# A minibinder against a Desulfotomaculum copahuensis DNA polymerase

The target was a DNA-directed DNA polymerase from Desulfotomaculum copahuensis, possibly a single domain of the enzyme. All structures and binding effects described here were computed, and none was measured.

Target sequence: MIPMPSTHDILLCDLDAFFASVEQRDHPEYHGKPVIVGVRPDERGVVATCSYEARRYGIRSAMPMSRAVRLCPDAVFLPVDLARYRQVSAHVFAVYARFAAQIEPVSIDEAYIAVPPGKGVETAREIREEVRRELRRSFPPA

Starting 64-residue binder: PTADDRRAERFMRELAAALDGEEHDAVFERFAEFARNAGIAVEKISGPGDPVRIVVVRRLRRRR

Folding the sequences together gives this model.
Amino acid sequence: MIPMPSTHDILLCDLDAFFASVEQRDHPEYHGKPVIVGVRPDERGVVATCSYEARRYGIRSAMPMSRAVRLCPDAVFLPVDLARYRQVSAHVFAVYARFAAQIEPVSIDEAYIAVPPGKGVETAREIREEVRRELRRSFPPA
Amino acid sequence: PTADDRRAERFMRELAAALDGEEHDAVFERFAEFARNAGIAVEKISGPGDPVRIVVVRRLRRRR
């Protein structure tokens, strides 16, 4: 629960396309490809996350998987691997912890953190750079 | 939870939902306008396509 900030700046930190980005980080063969993480293509259920490439086909989180298959049948369809995503999430939350006075975890890919007043924009930029590095750790720039 | 806590939680949920709606920049701008009228600044740090999305929420300086 985030208080109305009178003594802190609050950062809402969210990792867009998180599961798909982890899969692309760990599997170079998926770079540049539409990746859809969720239930199997033949199961009832939804897209959990999808890569930016998949979004070009109109695919979105929470979309029925059957619709995603119709929109992009050649996409890479992967199951959710929470254990691996939790490991990456832990590294990201460790970054938050170095800056935060308080952390309110919301989910595996979302948190609210409190930082000193007036420092929010500066701190957010630093966090962004460090989290981007963590998300590329297995695949450093060439 | 107080009424202030419930309002803050609803505001943050609506903000998070607006960020997930890629075609709804106008929705985010309306949230930002509403927040500014209540003395709260909302500022996106990341640009389009950036997987690390951070929004700064802070109280504006006191009015005279």

The site comprised a target strand running from Asp9 to Leu15, a neighbouring strand bearing Tyr112, and a helix presenting Val121, Ala124, Arg128 and Arg132. The binder's second strand paired with target Ile10, Leu12 and Asp14 through backbone hydrogen bonds, while its first helix lay over Leu12 and Tyr112. Each design below was made from the best binder so far, called the working design, and compared with it.

## Design 1: Ala16→Phe

After Ala16→Phe, predicted affinity stayed level with the working design. In the binder's first helix, alanine had grazed target Glu110. The much larger ring only brushed target Asp14, so it added little packing.

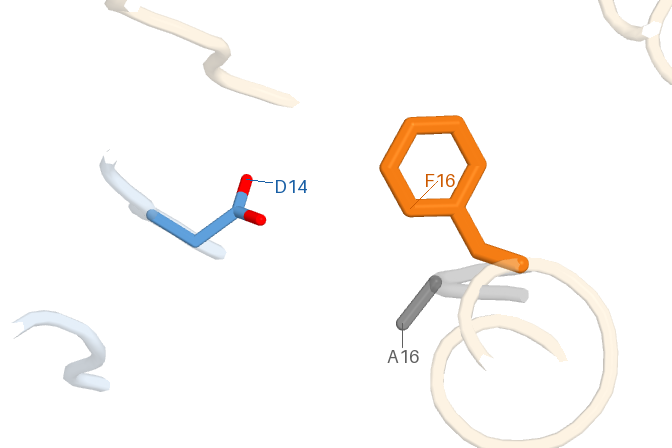
Ala16→Phe near target Asp14, with the old binder laid onto the new pose and the old side chain gray, the new orange and the target blue. The close-ups each come from a single predicted structure, whose polar contacts are dashed; the text goes by what most predictions agree on, which may be fewer bonds.

## Design 2: Ala16→Phe and Gly49→Asn

Together, Ala16→Phe and Gly49→Asn left modelled binding about as it was. This time the ring packed against target Leu12, Cys13, Asp14, Glu110 and Tyr112, while the loop asparagine lost glycine's faint touch on target Tyr52. Why the broader packing brought no gain was unclear.

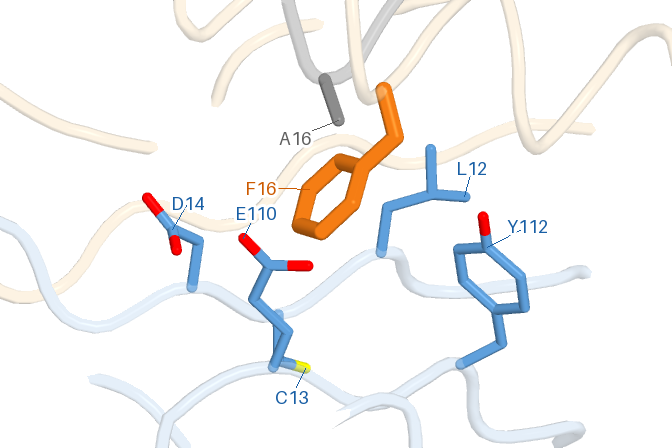
Ala16→Phe beside target Leu12, Cys13, Asp14, Glu110 and Tyr112.

## Design 3: Val57→Ile

In silico, Val57→Ile did not appreciably alter affinity. This strand position kept its backbone hydrogen bond to target Ile10 and added side-chain packing there, but binder Met12 lost contact with target Leu12. Both β-branched residues favor strands, which may explain the tolerance.

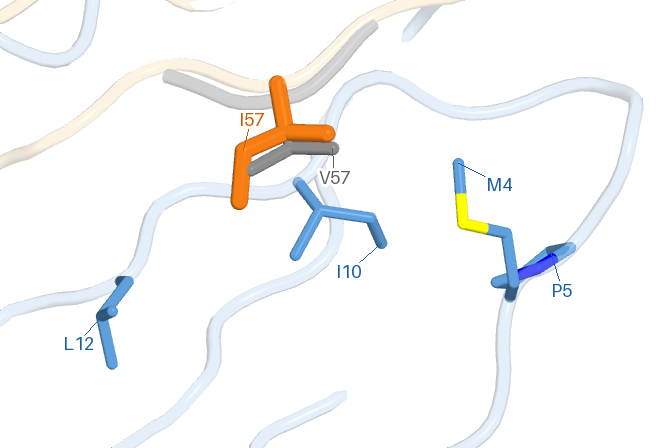
Val57→Ile with target Met4, Pro5, Ile10 and Leu12.

## Design 4: Gly49→Asn

According to the prediction, Gly49→Asn alone probably made no difference to affinity. Asparagine, like glycine, accommodates unusual loop conformations, and each merely skimmed target Tyr52.

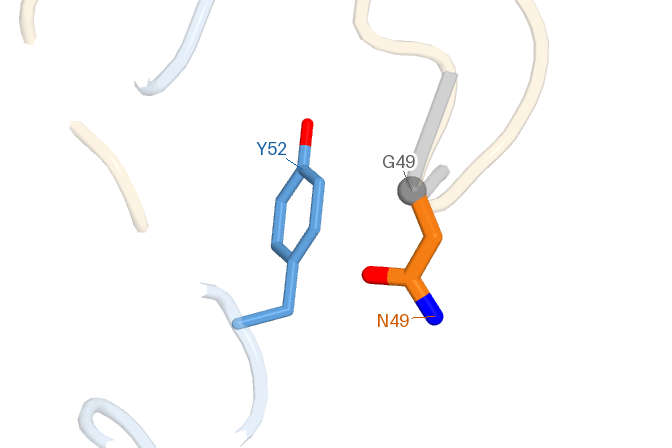
Gly49→Asn near target Tyr52.

## Design 5: Val56→Ile

Val56→Ile left predicted affinity essentially unchanged. The longer strand residue kept valine's contacts with target Leu11, Gly120 and Val121 and reached Ala124. The pose shifted: binder Asp4 and Asp5 formed hydrogen bonds to target Thr7 and His8, respectively, while binder Met12 left target Leu12.

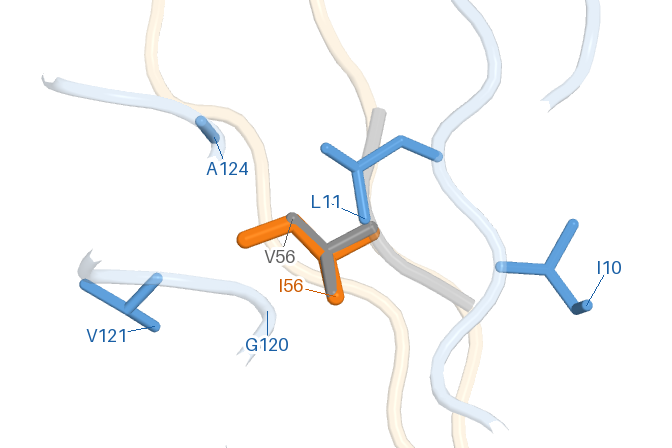
Val56→Ile among target Ile10, Leu11, Gly120, Val121 and Ala124.

## Design 6: Glu22→Asp

With Glu22→Asp, computed affinity matched that of the working design. In the binder's second helix, glutamate had only just reached target Arg60, whereas aspartate formed a salt bridge with target Arg55. Such pairs can yield little net energy because both charges must shed water.

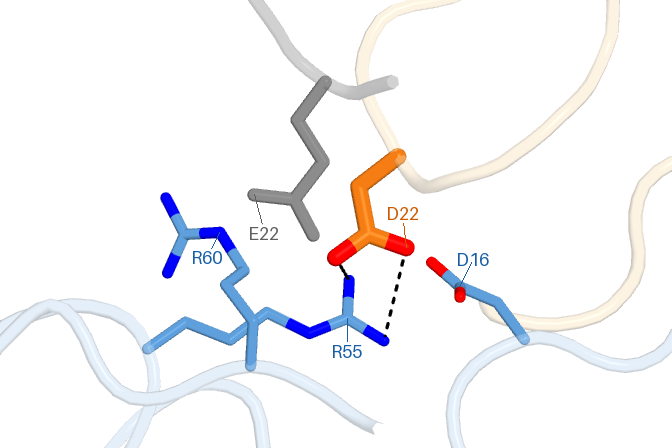
Glu22→Asp with target Asp16, Arg55 and Arg60.

## Design 7: Asp5→Asn and Ala16→Leu

The predicted effect of Asp5→Asn with Ala16→Leu was negligible. Neither residue at position 5 held a steady contact. Leucine replaced alanine's glancing contact with target Glu110 by hydrophobic packing on target Leu12. In a shifted pose, binder Pro51 met target Arg132 and Leu135, while binder Val52 lost Arg132.

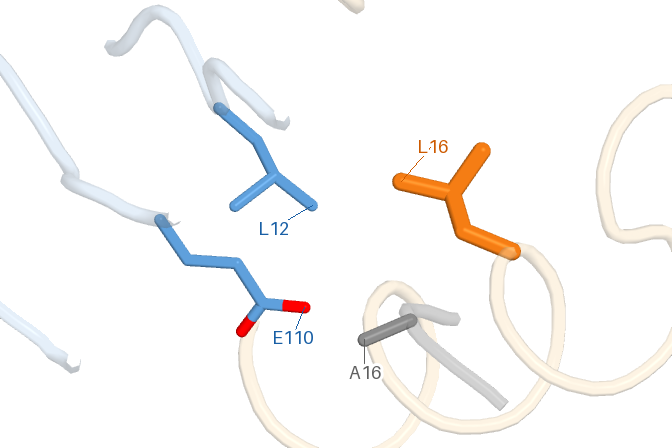
Ala16→Leu with target Leu12 and Glu110.

## Design 8: Arg53→Lys

In the calculations, Arg53→Lys preserved affinity. Lysine retained the strand's backbone hydrogen bond to target Asp14 and packing on target Asp16, but gave up arginine's packing and salt bridge with Asp14. That bridge therefore appeared dispensable, at least with the positive charge retained.

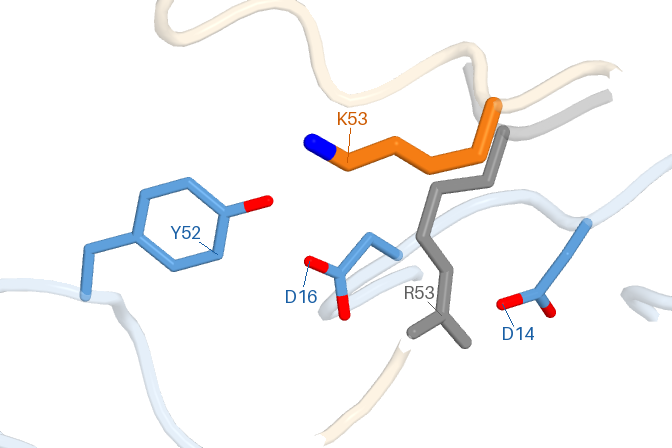
Arg53→Lys beside target Asp14, Asp16 and Tyr52.

## Design 9: Arg58→Lys

The model suggested that Arg58→Lys had little bearing on affinity. Late in the binder's second strand, either long, basic side chain packed against target Asp9. Elsewhere, binder Asp4 gained hydrogen bonds to target Ser6 and Thr7, and binder Met12 lost target Leu12.

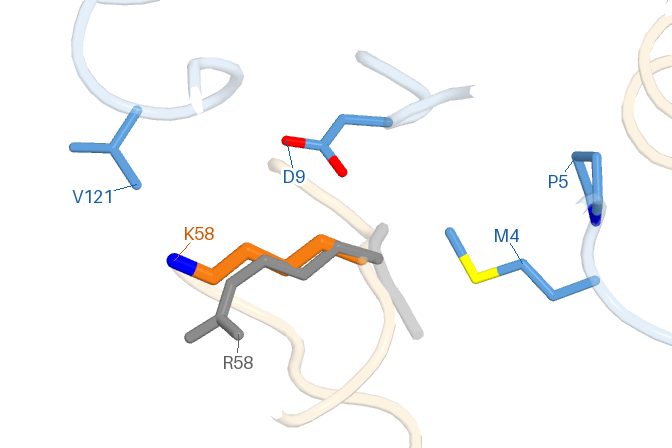
Arg58→Lys with target Met4, Pro5, Asp9 and Val121.

## Design 10: Ile54→Trp

Ile54→Trp sharply weakened predicted binding and was discarded. Isoleucine had fitted between the target's strand and helix, against Leu11, Cys13, Ala124, Ile127 and Arg128. With tryptophan, no reliable pose emerged. The indole was probably too bulky for this pocket and may have prevented the strands from pairing.

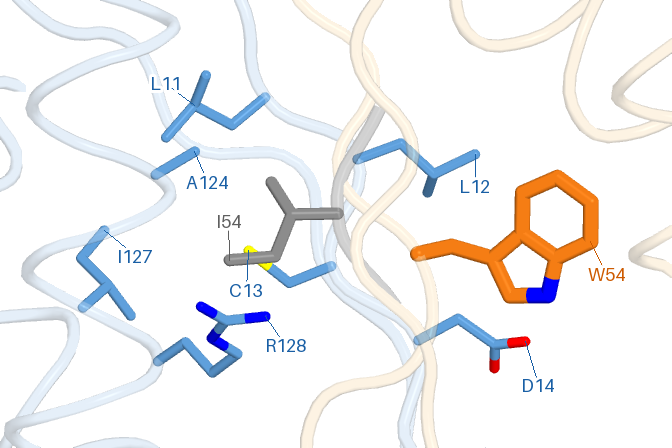
Ile54→Trp with target Leu11, Leu12, Cys13, Asp14, Ala124, Ile127 and Arg128.

## Design 11: Glu23→Asp

After Glu23→Asp, the binder showed about the same predicted affinity as the working design. Neither acid engaged the target steadily from this position in the second helix, so shortening it apparently disturbed little.

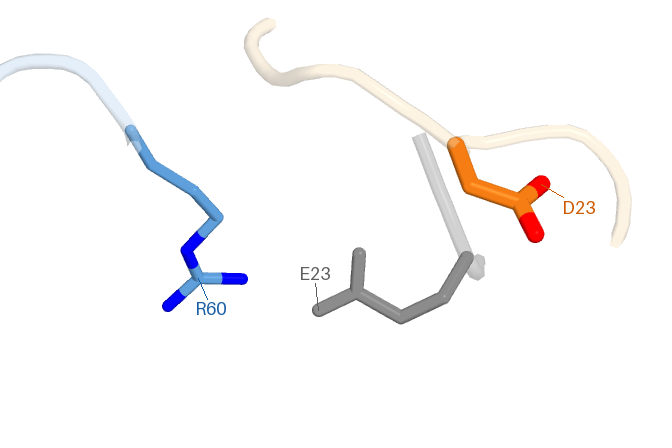
Glu23→Asp near target Arg60.

## Design 12: Asp5→Glu and Val56→Ile

Asp5→Glu combined with Val56→Ile neither strengthened nor weakened modelled binding noticeably. Position 5 still lacked a lasting contact, and isoleucine again added target Ala124 to valine's partners. The site evidently had room for the extra carbon without rewarding it.

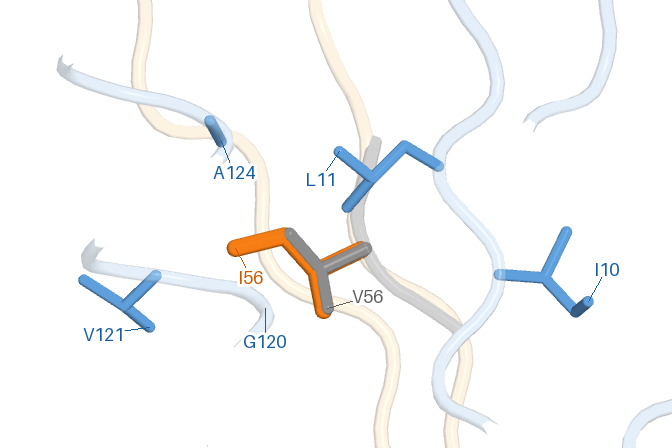
Val56→Ile against target Ile10, Leu11, Gly120, Val121 and Ala124.

## Design 13: Ala8→Trp and Asp50→Thr

In silico, Ala8→Trp with Asp50→Thr left affinity about level, so the starting binder remained the working design. In the first helix, alanine had brushed target Ile2 and Met4, while tryptophan packed on Ser6 and Ile10. In the loop, threonine touched target Arg128 and Arg132 without aspartate's salt bridges, and binder Val52 and Ile54 lost Arg132 and Arg128, respectively. Gains and losses may have cancelled, but neither substitution was tested alone.

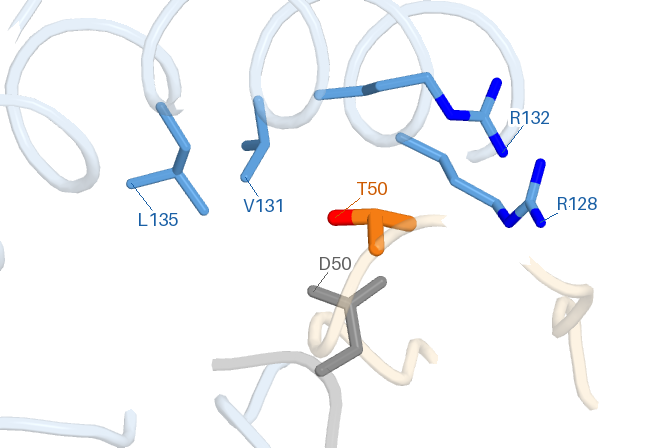
Asp50→Thr with target Arg128, Val131, Arg132 and Leu135, the old binder laid onto the new pose.

## Design 14: Gly21→Asn

By the model's estimate, Gly21→Asn boosted affinity, and this became the working design. Neither residue made steady contact from this second-helix position. Binder Val57 gained packing on target Leu12 as binder Met12 lost it. These contacts did not explain the gain, although replacing a flexible glycine might have steadied the binder.

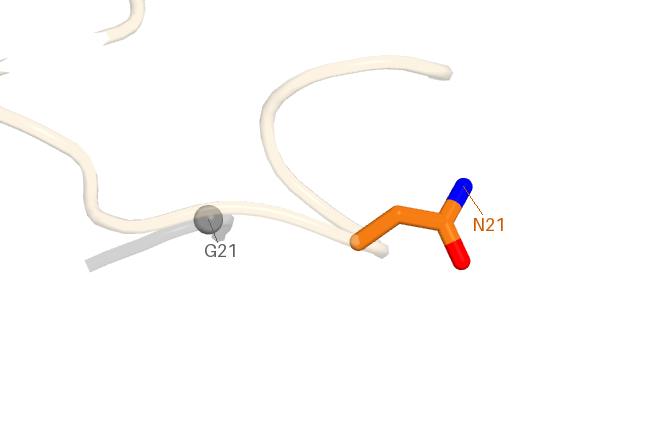
Gly21→Asn, the old binder laid onto the new pose, with no target residue close enough to draw.

## Design 15: Leu19→Glu and Gly49→Asn

Leu19→Glu with Gly49→Asn improved predicted affinity, and both were carried forward. In the loop after the first helix, leucine had grazed target Leu12 and Tyr112; glutamate instead brushed target Ser61 and Ala62. Asn49 lost glycine's slight contact with target Tyr52. Binder Asp5 and Ala8 now packed on target Met4, and binder Met12 left target Pro5 and reclaimed Leu12 from binder Val57.

The first helix may have settled differently. Gly49→Asn had been neutral in the starting binder, but neither substitution was isolated in this background, so the gain belonged to the pair.

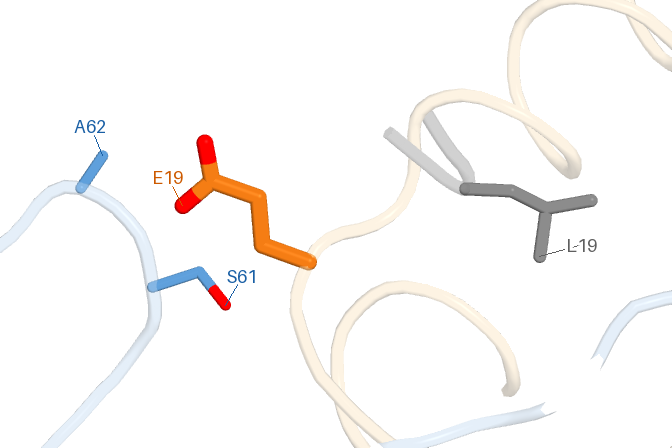
Leu19→Glu near target Ser61 and Ala62, the old binder laid onto the new pose.

## Design 16: Asn21→Pro

After Asn21→Pro, computed affinity was on a par with the working design, which kept asparagine. That residue by now lightly touched target Asp16, Tyr52 and Arg55, whereas proline packed on Arg55. Both restrict the backbone more than glycine does, consistent with a conformational role for this position.

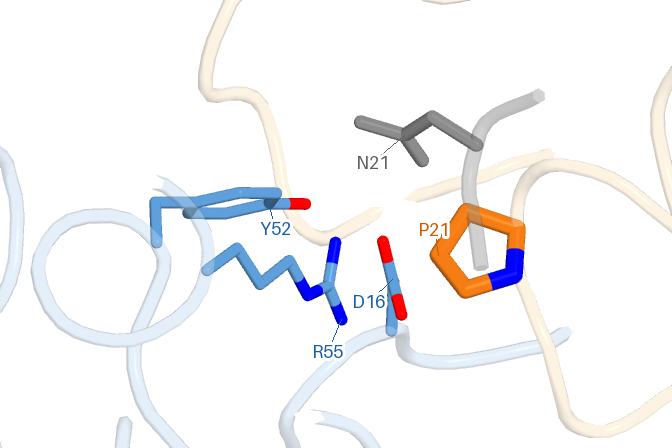
Asn21→Pro with target Asp16, Tyr52 and Arg55.

## Design 17: Ala16→Phe

In this background, Ala16→Phe strengthened predicted binding and was kept. Alanine had packed only on target Tyr112, while the ring spread across target Leu12, Asp14, Val106, Glu110, Ala111 and Tyr112. Binder Met12 exchanged a backbone hydrogen bond to Tyr112 for packing, and binder Arg59 moved its hydrogen bond from the backbone of target Pro5 to that of Met4.

The ring probably paid off by covering nonpolar surface. Since it had been neutral in the starting binder, even when well packed, its benefit seemed to depend on the intervening substitutions.

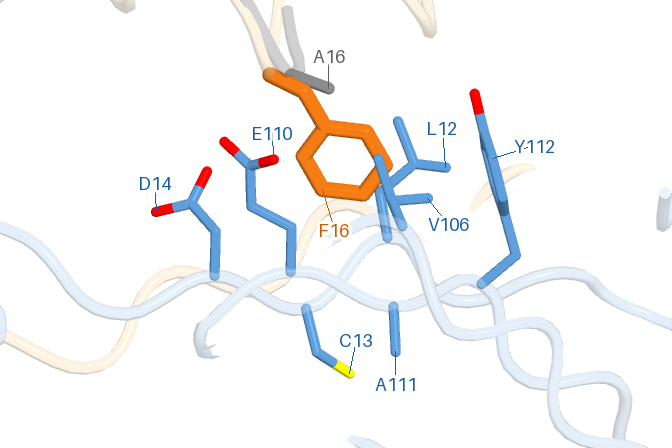
Ala16→Phe against target Leu12, Cys13, Asp14, Val106, Glu110, Ala111 and Tyr112.

## The resulting binder

The best design combined Ala16→Phe, Leu19→Glu, Gly21→Asn and Gly49→Asn. It was predicted to bind far better than the starting binder, through a confidently modelled interface.

Final sequence: PTADDRRAERFMRELFAAEDNEEHDAVFERFAEFARNAGIAVEKISGPNDPVRIVVVRRLRRRR

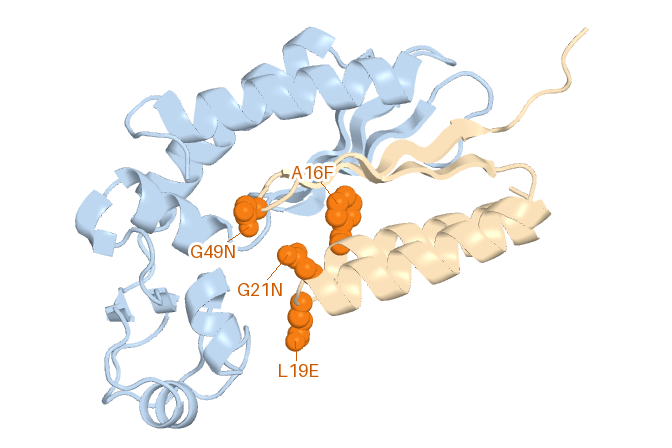
The final complex, with the target pale blue, the binder pale orange and the substituted side chains as orange spheres.

## What the target wants from a binder

The predictions favored a paired strand, with binder positions 53, 55 and 57 hydrogen-bonded to the backbone of target Asp14, Leu12 and Ile10. Compact hydrophobic residues at 52, 54 and 56 filled the space beside the target helix. Isoleucine suited 54, where tryptophan was the clear thing to avoid, while 56 and 57 accepted valine or isoleucine.

On the binder's first helix, the predictions favored Met12, Leu15 and Phe16 over the target surface around Leu12 and Tyr112, with the ring helping only once Glu19, Asn21 and Asn49 were present. Asparagine or proline appeared preferable to glycine at 21.

Complementary charges bordered this core: binder Glu43 met target Arg125, binder Asp50 met target Arg128 and Arg132, and either basic residue served at 53 and 58. Conservative exchanges among the charged residues brought no predicted gain, and an added contact did not by itself signal a better design.